The binder covers a surface made mostly of loops on a thioredoxin domain-containing protein from Chloroflexota. One long stretch of the target offers hydrophobic side chains, serine hydroxyls and exposed backbone, with glutamates nearby. All structures and binding outcomes here are computed predictions, and none comes from an assay.

Target sequence: MGIKSKTDLYLPEFNFQNQNGVYISDSDFSSKLVLVTFMYTNCKTECPAALNELKNFEKIRNEYNDELNIIIFSIDPVNDTQLQVKNLLNKYELNNSLDYLIADKYDLKVIWEHFYVPVAYVQSKSLKDNLILHSIPAYLISNQNKFTLIYTEFDIDSIKVDIKNILN

Starting design, an 84-residue minibinder: MEKLEKLAKKWFEKKGATNIRVKKEGDLIIFTGVKRNKEGDIVGMLEMVVVYDEEDDDYEVVYAPTANESHTNLTLDELEEVIQ

Structure prediction before any mutation:
């Protein structure tokens, strides 16, 4: 079960492009339940598992007639191009199921800090590849109803239960 | 590994973190913790990433972020000095 936030951890202001070049803003979700998470296209470990689980959200979205929306904020603005994000989402059949938001580093950093997501571009003498986030947190947010549930790891079963409890 | 876990725990505790967890992911050793305010509300998520360096037979702290500073590419001895 998600942990209820008491610190006004709501959906902040933003206006970013999604994988299809469409501008998406926080106001598009003012009366909706939103699942927020964080990814990057070069993530080879935890992101593929989360993407597979997100395919199950298509069933939930159909059941609730678009009352639930899913947002992914990029954590690698340098490498997350619109084309790469679109290719990734198409691989998991998610291109029409969610908004993967892309913006410059400075705009995204405001989002990462708001949600306590530590994002760093790290070079290591011991690693071949650069290192970015290794845990995928998630947030289930209703700005209209003034609540946020925090998931310190992406736990699809807990998220699904919480969504059903909220929307039923 | 014992020294690493002890130093990581001290690092997280000095930063005000609780619920310290460790997992291995490939060549990485990942520590996570949750920062809470006095009321017990979550106000931060902290992560430390470590890799074993076979050439030096030592651990490298690749990433240990905070809101105001980050420490990268530290040996265990250097991590211990920063904790002091």
């Amino acid at each position: 079960m998600g942990i209820k936030s008491k610190t006004d951890l709501y959906l902040p202001e933003f206006n970013f492009q999604n994988q299809n070049g469409v501008y998406i803003s926080d106001s598009d979700f003012s009366s909706k339940l939103v699942l927020v998470t964080f990814m990057y296209t070069n993530c080879k470990t935890e992101c593929p598992a989360a993407l597979n689980e997100l395919k199950n959200f298509e069933k939930i979205r159909n059941e609730y007639n678009d009352e639930l929306n899913i947002i992914i904020f990029s954590i690698d603005p340098v490498n997350d191009t619109q084309l790469q994000v679109k290719n990734l989402l198409n691989k998991y059949e998610l291109n029409n199921s969610l908004d993967y938001l892309i913006a410059d580093k400075y705009d995204l950093k405001v989002i990462w800090e708001h949600f306590y997501v530590p994002v760093a571009y790290v070079q290591s003498k011991s690693l071949k590849d650069n290192l970015i986030l290794h845990s995928i947190p998630a947030y289930l947010i209703s700005n209209q109803n003034k609540f946020t549930l925090i998931y310190t790891e992406f736990d699809i079963d807990s998220i699904k239960v919480d969504i059903k409890n909220i929307l039923n | 590994m014992e020294k690493l876990e002890k130093l990581a725990k001290k690092w997280f505790e000095k930063k005000g973190a609780t619920n310290i967890r460790v997992k291995k992911e490939g060549d990485l050793i990942i520590f996570t913790g949750v920062k809470r305010n006095k009321e017990g509300d979550i106000v931060g998520m902290l992560e430390m990433v470590v890799v074993y360096d076979e050439e030096d037979d030592d651990y490298e702290v690749v990433y240990a972020p905070t809101a105001n500073e980050s420490h990268t590419n530290l040996t265990l001895d250097e991590l211990e000095e920063v904790i002091q």

The binder meets the target mainly through its strands. Each variant mutates the template, meaning the best binder so far.

Q: What do E25Q, V34S, V51L and N73A do to the starting design?

A: Computed binding goes down, so the template stays. E25Q removes a like charge near target E46, but V34S shrinks a side chain touching target T152, V51L enlarges one against target S126 and L127, and A73 cannot hydrogen-bond to the target's Q123 backbone. The variant cannot be placed reliably, leaving the cause uncertain.

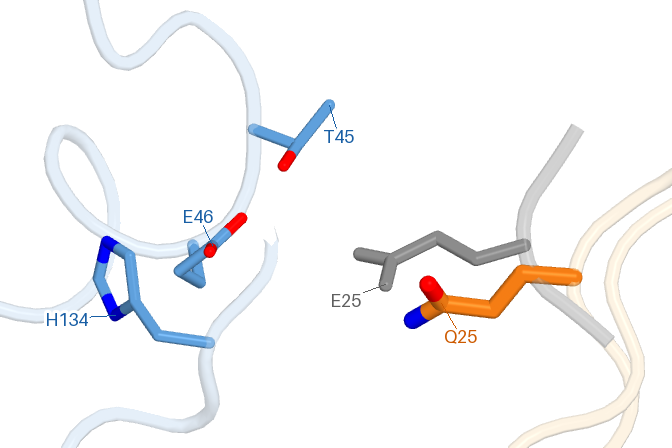
E25Q near target T45, E46 and H134, with the old side chain gray, the new one orange and target residues blue. The close-ups each come from a single predicted structure, whose polar contacts are dashed; a bond that most other predictions lack is treated as absent in the text.

Q: How do I30V, R36Q, Y52F and Y63E fare?

A: The variant ranks about the same and is not kept. Binder V30 still touches target H134, and positions 36 and 52 make no steady contact. On strand 4, Y63 lies against target A120 and V122, whereas E63 only grazes A120, suggesting that the ring contributes little.

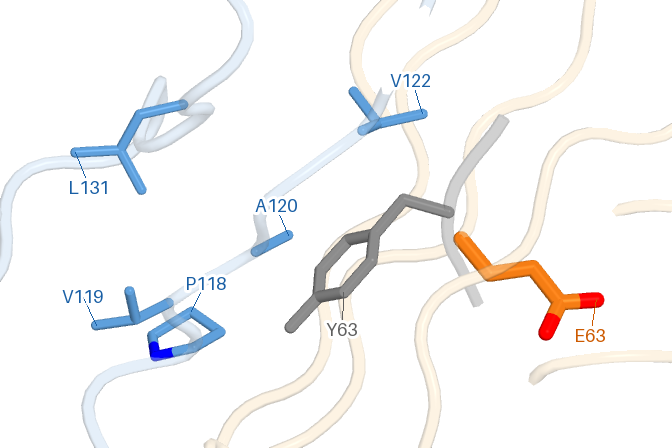
Y63E beside target A120, V122 and L131.

Q: What follows from L28A, M45Q, E47K and Y63F?

A: The modelled interaction gets much weaker, with no dependable binding geometry. In the template, strand 3 sets M45 against target P137, Y139 and T152, and E47 hydrogen-bonds to the target's H134 backbone. Making the first polar and reversing the second's charge may disrupt both, while L28A trims a side chain touching target L127 and H134.

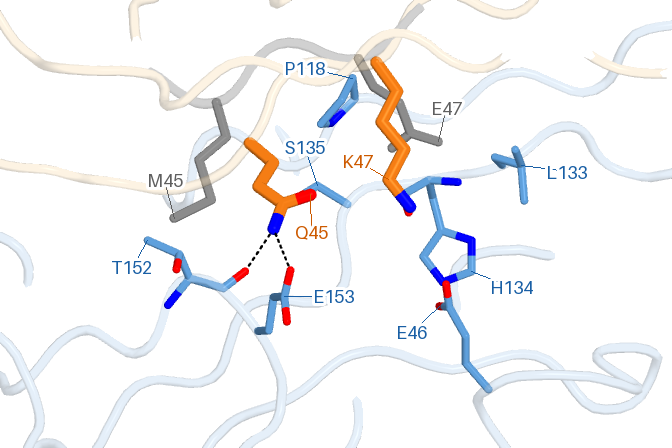
M45Q and E47K with target P118, H134 and T152.

Q: What happens with V43T, E60T, Y63K and N73D?

A: Computed binding goes up sharply, and this variant becomes the template. Binder K63 keeps the packing against target A120 and V122, reaches L131, and hydrogen-bonds to the backbone of P118 and I132. Lysine plausibly suits this spot because its hydrocarbon stem can cover nonpolar residues while its amine reaches carbonyls. Binder D73 hydrogen-bonds to target S124, and binder K23 gains a salt bridge to target E153. The gain belongs to the whole set, and comes despite losing E60's hydrogen bonds and the binder's salt bridges to target K125.

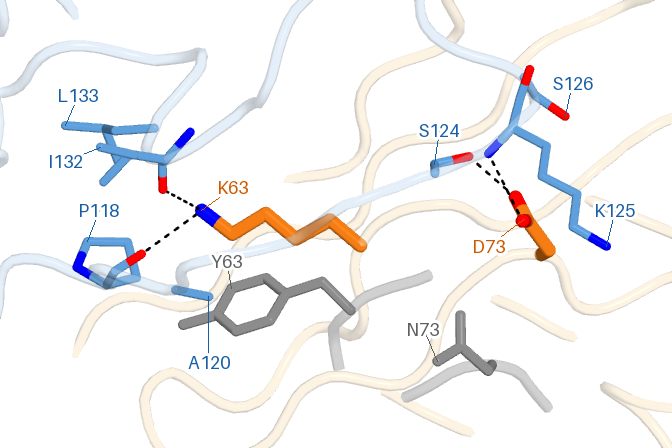
Y63K and N73D among target P118, A120, S124 and I132.

Q: How does this template respond to R21N, K23I, E25I and D41N?

A: The variant ranks far worse, and its placement is uncertain. On the template's strand 1, R21 pairs with target E153, K23 pairs with target E46 and E153, and E25 hydrogen-bonds to target H134. Losing positive charges opposite glutamates probably costs more than any relief from removing E25's negative charge.

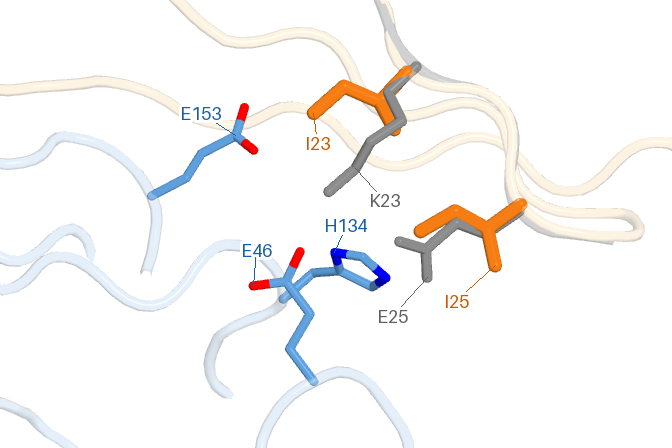
E25I and K23I, laid onto the earlier design's pose, near target E46, H134 and E153.

Q: What about E25S, V62F, T72L and D73H?

A: They are predicted to destabilize the complex greatly, and no clear arrangement emerges. Phenylalanine may be too bulky where binder V62 meets target S124 and L127. The side chains that hydrogen-bond to target H134 and S124, binder E25 and D73, are also replaced.

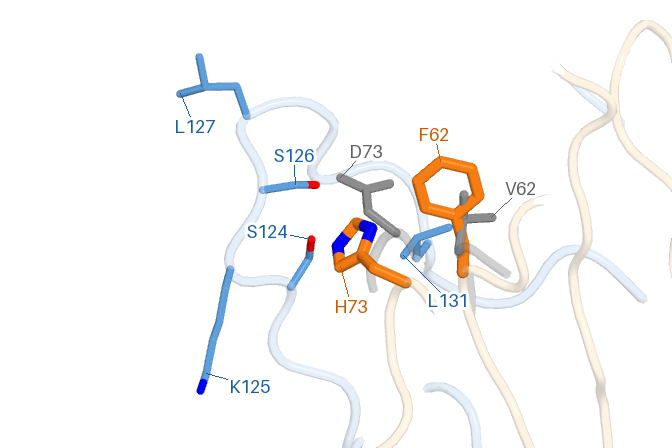
V62F and D73H beside target S124, S126 and L127.

Q: What is the effect of L28Y, I42T, K63F and D73Q?

A: Computed binding drops steeply. The new contacts cannot be trusted, but phenylalanine has no way to make binder K63's hydrogen bonds to the target backbone. I42T also puts a hydroxyl where the binder meets the target's hydrophobic I3 and I150.

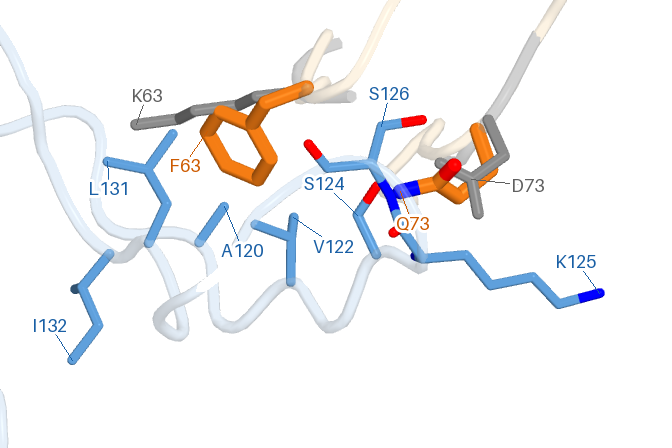
K63F and D73Q, laid onto the earlier design's pose, with target A120, S124 and I132.

Q: Where do R21N, M45V, V62Y and D73Y lead?

A: The modelled interaction becomes far weaker, without a reliable pose. R21N removes a charge paired with target E153, and valine probably cannot span target P118, P137, Y139 and T152 as binder M45 does. The new tyrosines may also crowd target S124.

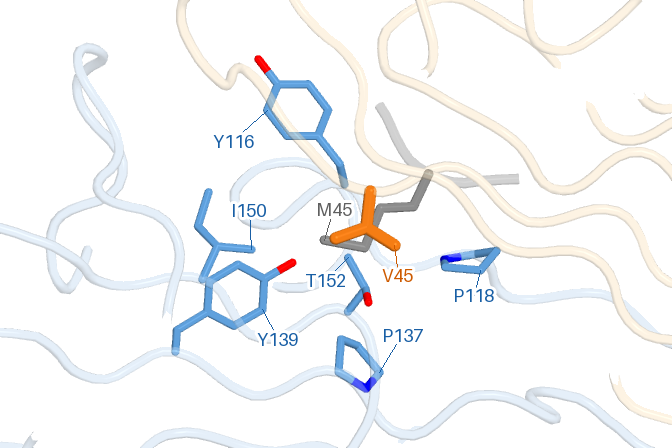
M45V facing target P118, P137, Y139 and T152.

Q: How do K3R, K63Y, A67V and D73N compare with the template?

A: They rank far worse. Binder positions 3 and 67 make no steady contact before or after, which points to the two reversions. Y63 touches target A120 but loses lysine's backbone hydrogen bonds, and N73 loses the bond to target S124. The salt bridge from binder K23 to target E153 also disappears.

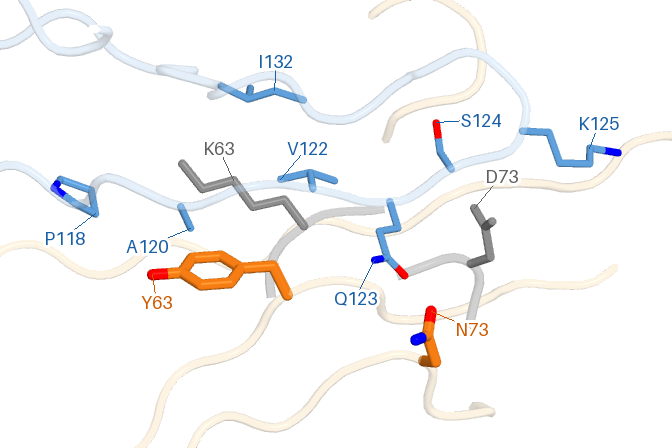
K63Y and D73N near target P118, A120, S124 and I132.

Q: What comes of T60E, P65A, T66N and A67S?

A: This set is predicted to strengthen binding and becomes the template. Restored E60 hydrogen-bonds to target S124 and S126, whose hydroxyls suit a carboxylate. Binder residues 65 to 67, previously without steady contact, now reach the target: A65 meets P118, N66 brushes P118 and V119, and S67 rests on Y116. Removing proline may let this segment settle closer. Meanwhile, binder D73 loses its bond to target S124, and K23 its bridge to target E46.

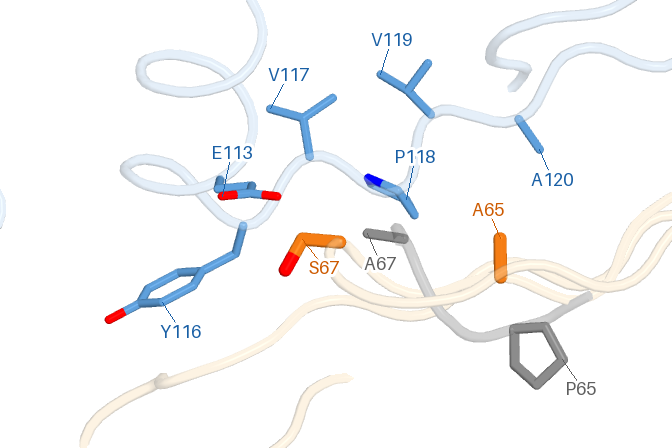
A67S and P65A near target Y116 and P118, with the old binder laid onto the new pose.

Q: What do G44L, E47M, V51G and S67N do?

A: Computed binding falls a long way, and the binder has no well-defined position. In the template, E47 lies against target P118 and H134 and hydrogen-bonds to the backbone of H134 and S135. Methionine offers similar length without the polar tip. V51G also deletes the side chain touching target S126 and L127, so several losses may add up.

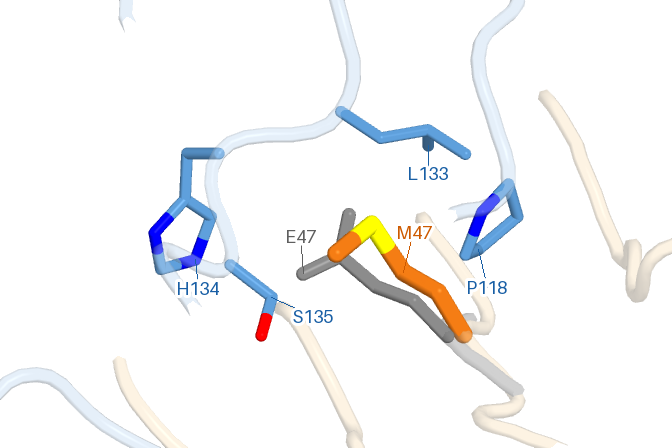
E47M with target P118, H134 and S135.

Q: And T32V, I42V, E47F and V49A?

A: These are predicted to weaken binding greatly. No trustworthy pose shows why, but F47 cannot supply glutamate's hydrogen bonds. I42V and V49A also shorten hydrophobic side chains, the first against target I3 and I150, the second against target L131.

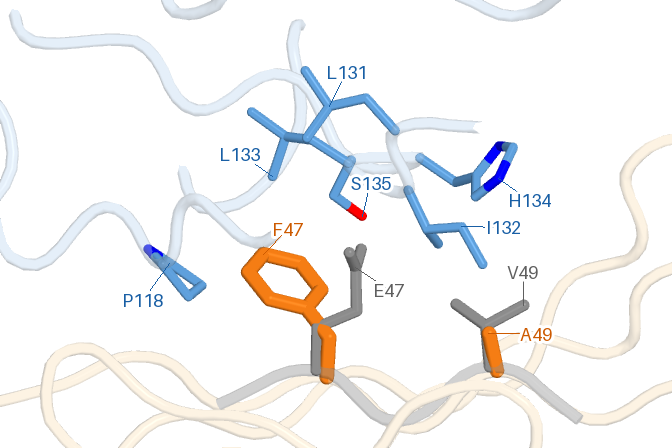
E47F and V49A beside target L131, H134 and S135.

Q: How does the complex respond to L4V, V51T, E60K and K63Y?

A: It is predicted to be strongly destabilized. Binder K60 loses the hydrogen bonds to target S124 and S126, and T51 only skims S126. Binder Y63 contacts target A120 and L131 without lysine's backbone bonds, again suggesting that packing alone is a poor substitute.

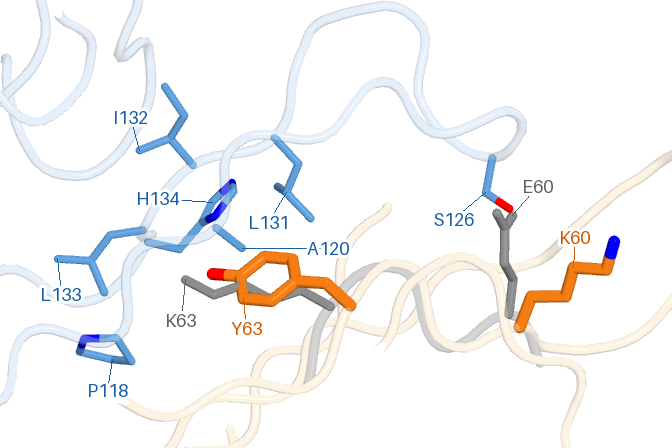
K63Y and E60K among target A120, S126, L131 and I132.

Q: What results from E25T, I30N, M45Y and T72Y?

A: The variant ranks far worse and cannot be positioned with confidence. A rigid tyrosine may not fit where flexible binder M45 nestles against target Y116, P137, Y139 and T152. Binder E25 and I30 both contact target H134, so their replacement could matter as much.

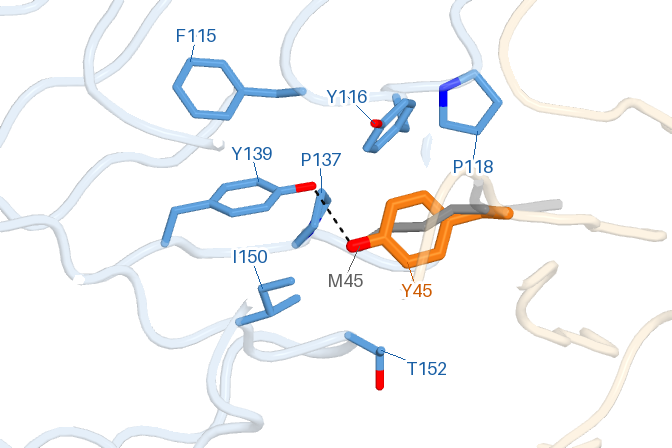
M45Y facing target Y116, P137, Y139 and T152.

Q: What changes with D41N, M45S, V49L and D73A?

A: The modelled interaction gets weaker. Binder N41 preserves contact with target K6 and T7, L49 adds contact with target H134, and position 73 stays marginal. Binder S45 keeps target Y116 but loses P137, Y139 and T152, making M45S the likeliest cause.

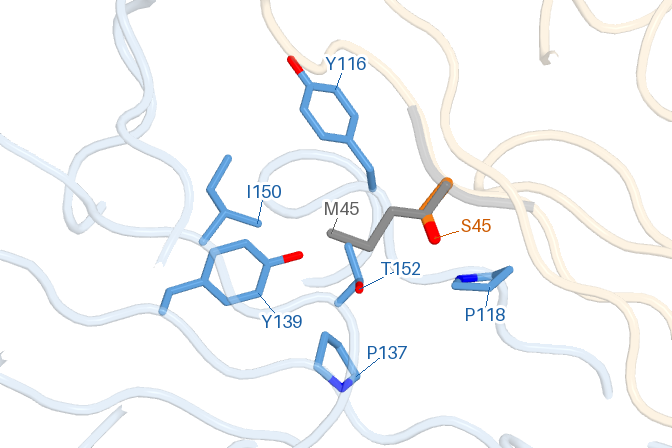
M45S with target Y116, P137, Y139 and T152.

Q: How do R21Y, E47N, K63A and A65M turn out?

A: Computed binding goes down heavily. Binder A63 loses the bonds to the target's P118 and I132 backbone, N47 bonds to target S135 but no longer to H134, and Y21 trades a salt bridge with target E153 for a hydrogen bond and packing. Binder M65 spreads across target P118, V119 and A120, but apparently cannot compensate.

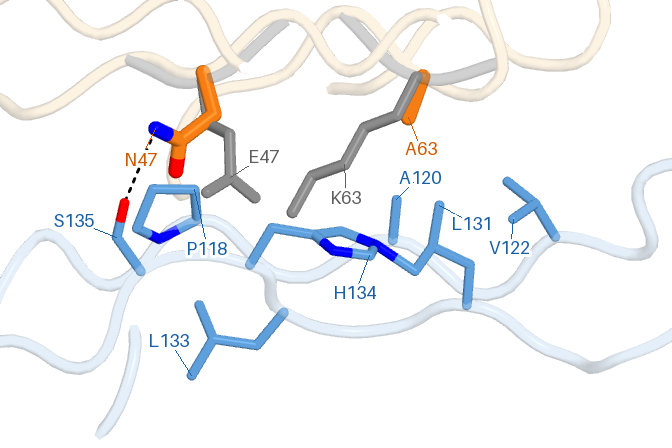
K63A and E47N near target P118, A120, H134 and S135.

The best design overall carries V43T, Y63K, P65A, T66N, A67S and N73D. It ranks far better than the start, and its interface is predicted with confidence.

Final sequence: MEKLEKLAKKWFEKKGATNIRVKKEGDLIIFTGVKRNKEGDITGMLEMVVVYDEEDDDYEVVKAANSNESHTDLTLDELEEVIQ

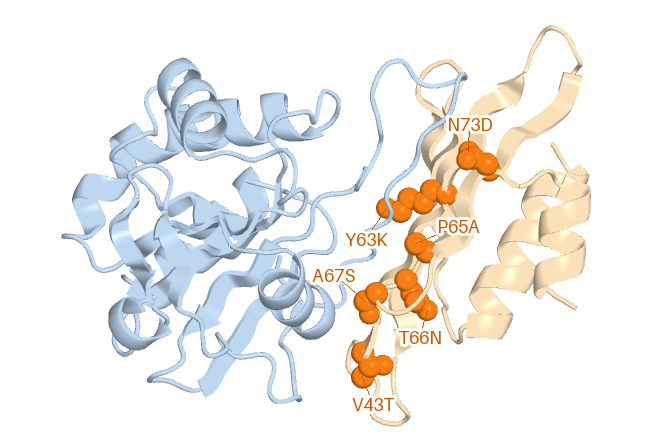
The whole final complex, with the target pale blue, the binder pale orange and side chains that differ from the start as orange spheres.

Because mutations come in groups, preferences at single positions are inferences. The predictions favor a binder that hydrogen-bonds to the target's loops: lysine at 63 for the backbone of target P118 and I132, and glutamate at 47 for that of H134 and S135. Glutamate at 60 suits target S124 and S126, though threonine is tolerated, and positive side chains at 21 and 23 complement target E153.

Around these polar contacts, the predictions favor well-fitted packing: methionine at 45 against target P137, Y139 and T152, branched aliphatic side chains at 30, 42, 49, 51 and 62, and small residues at 65 and 67 beside target P118 and Y116. They disfavor sets that replace binder M45 or E47, swap K63 for an aromatic residue or alanine, put a ring at 62, or strip the positive charges from strand 1.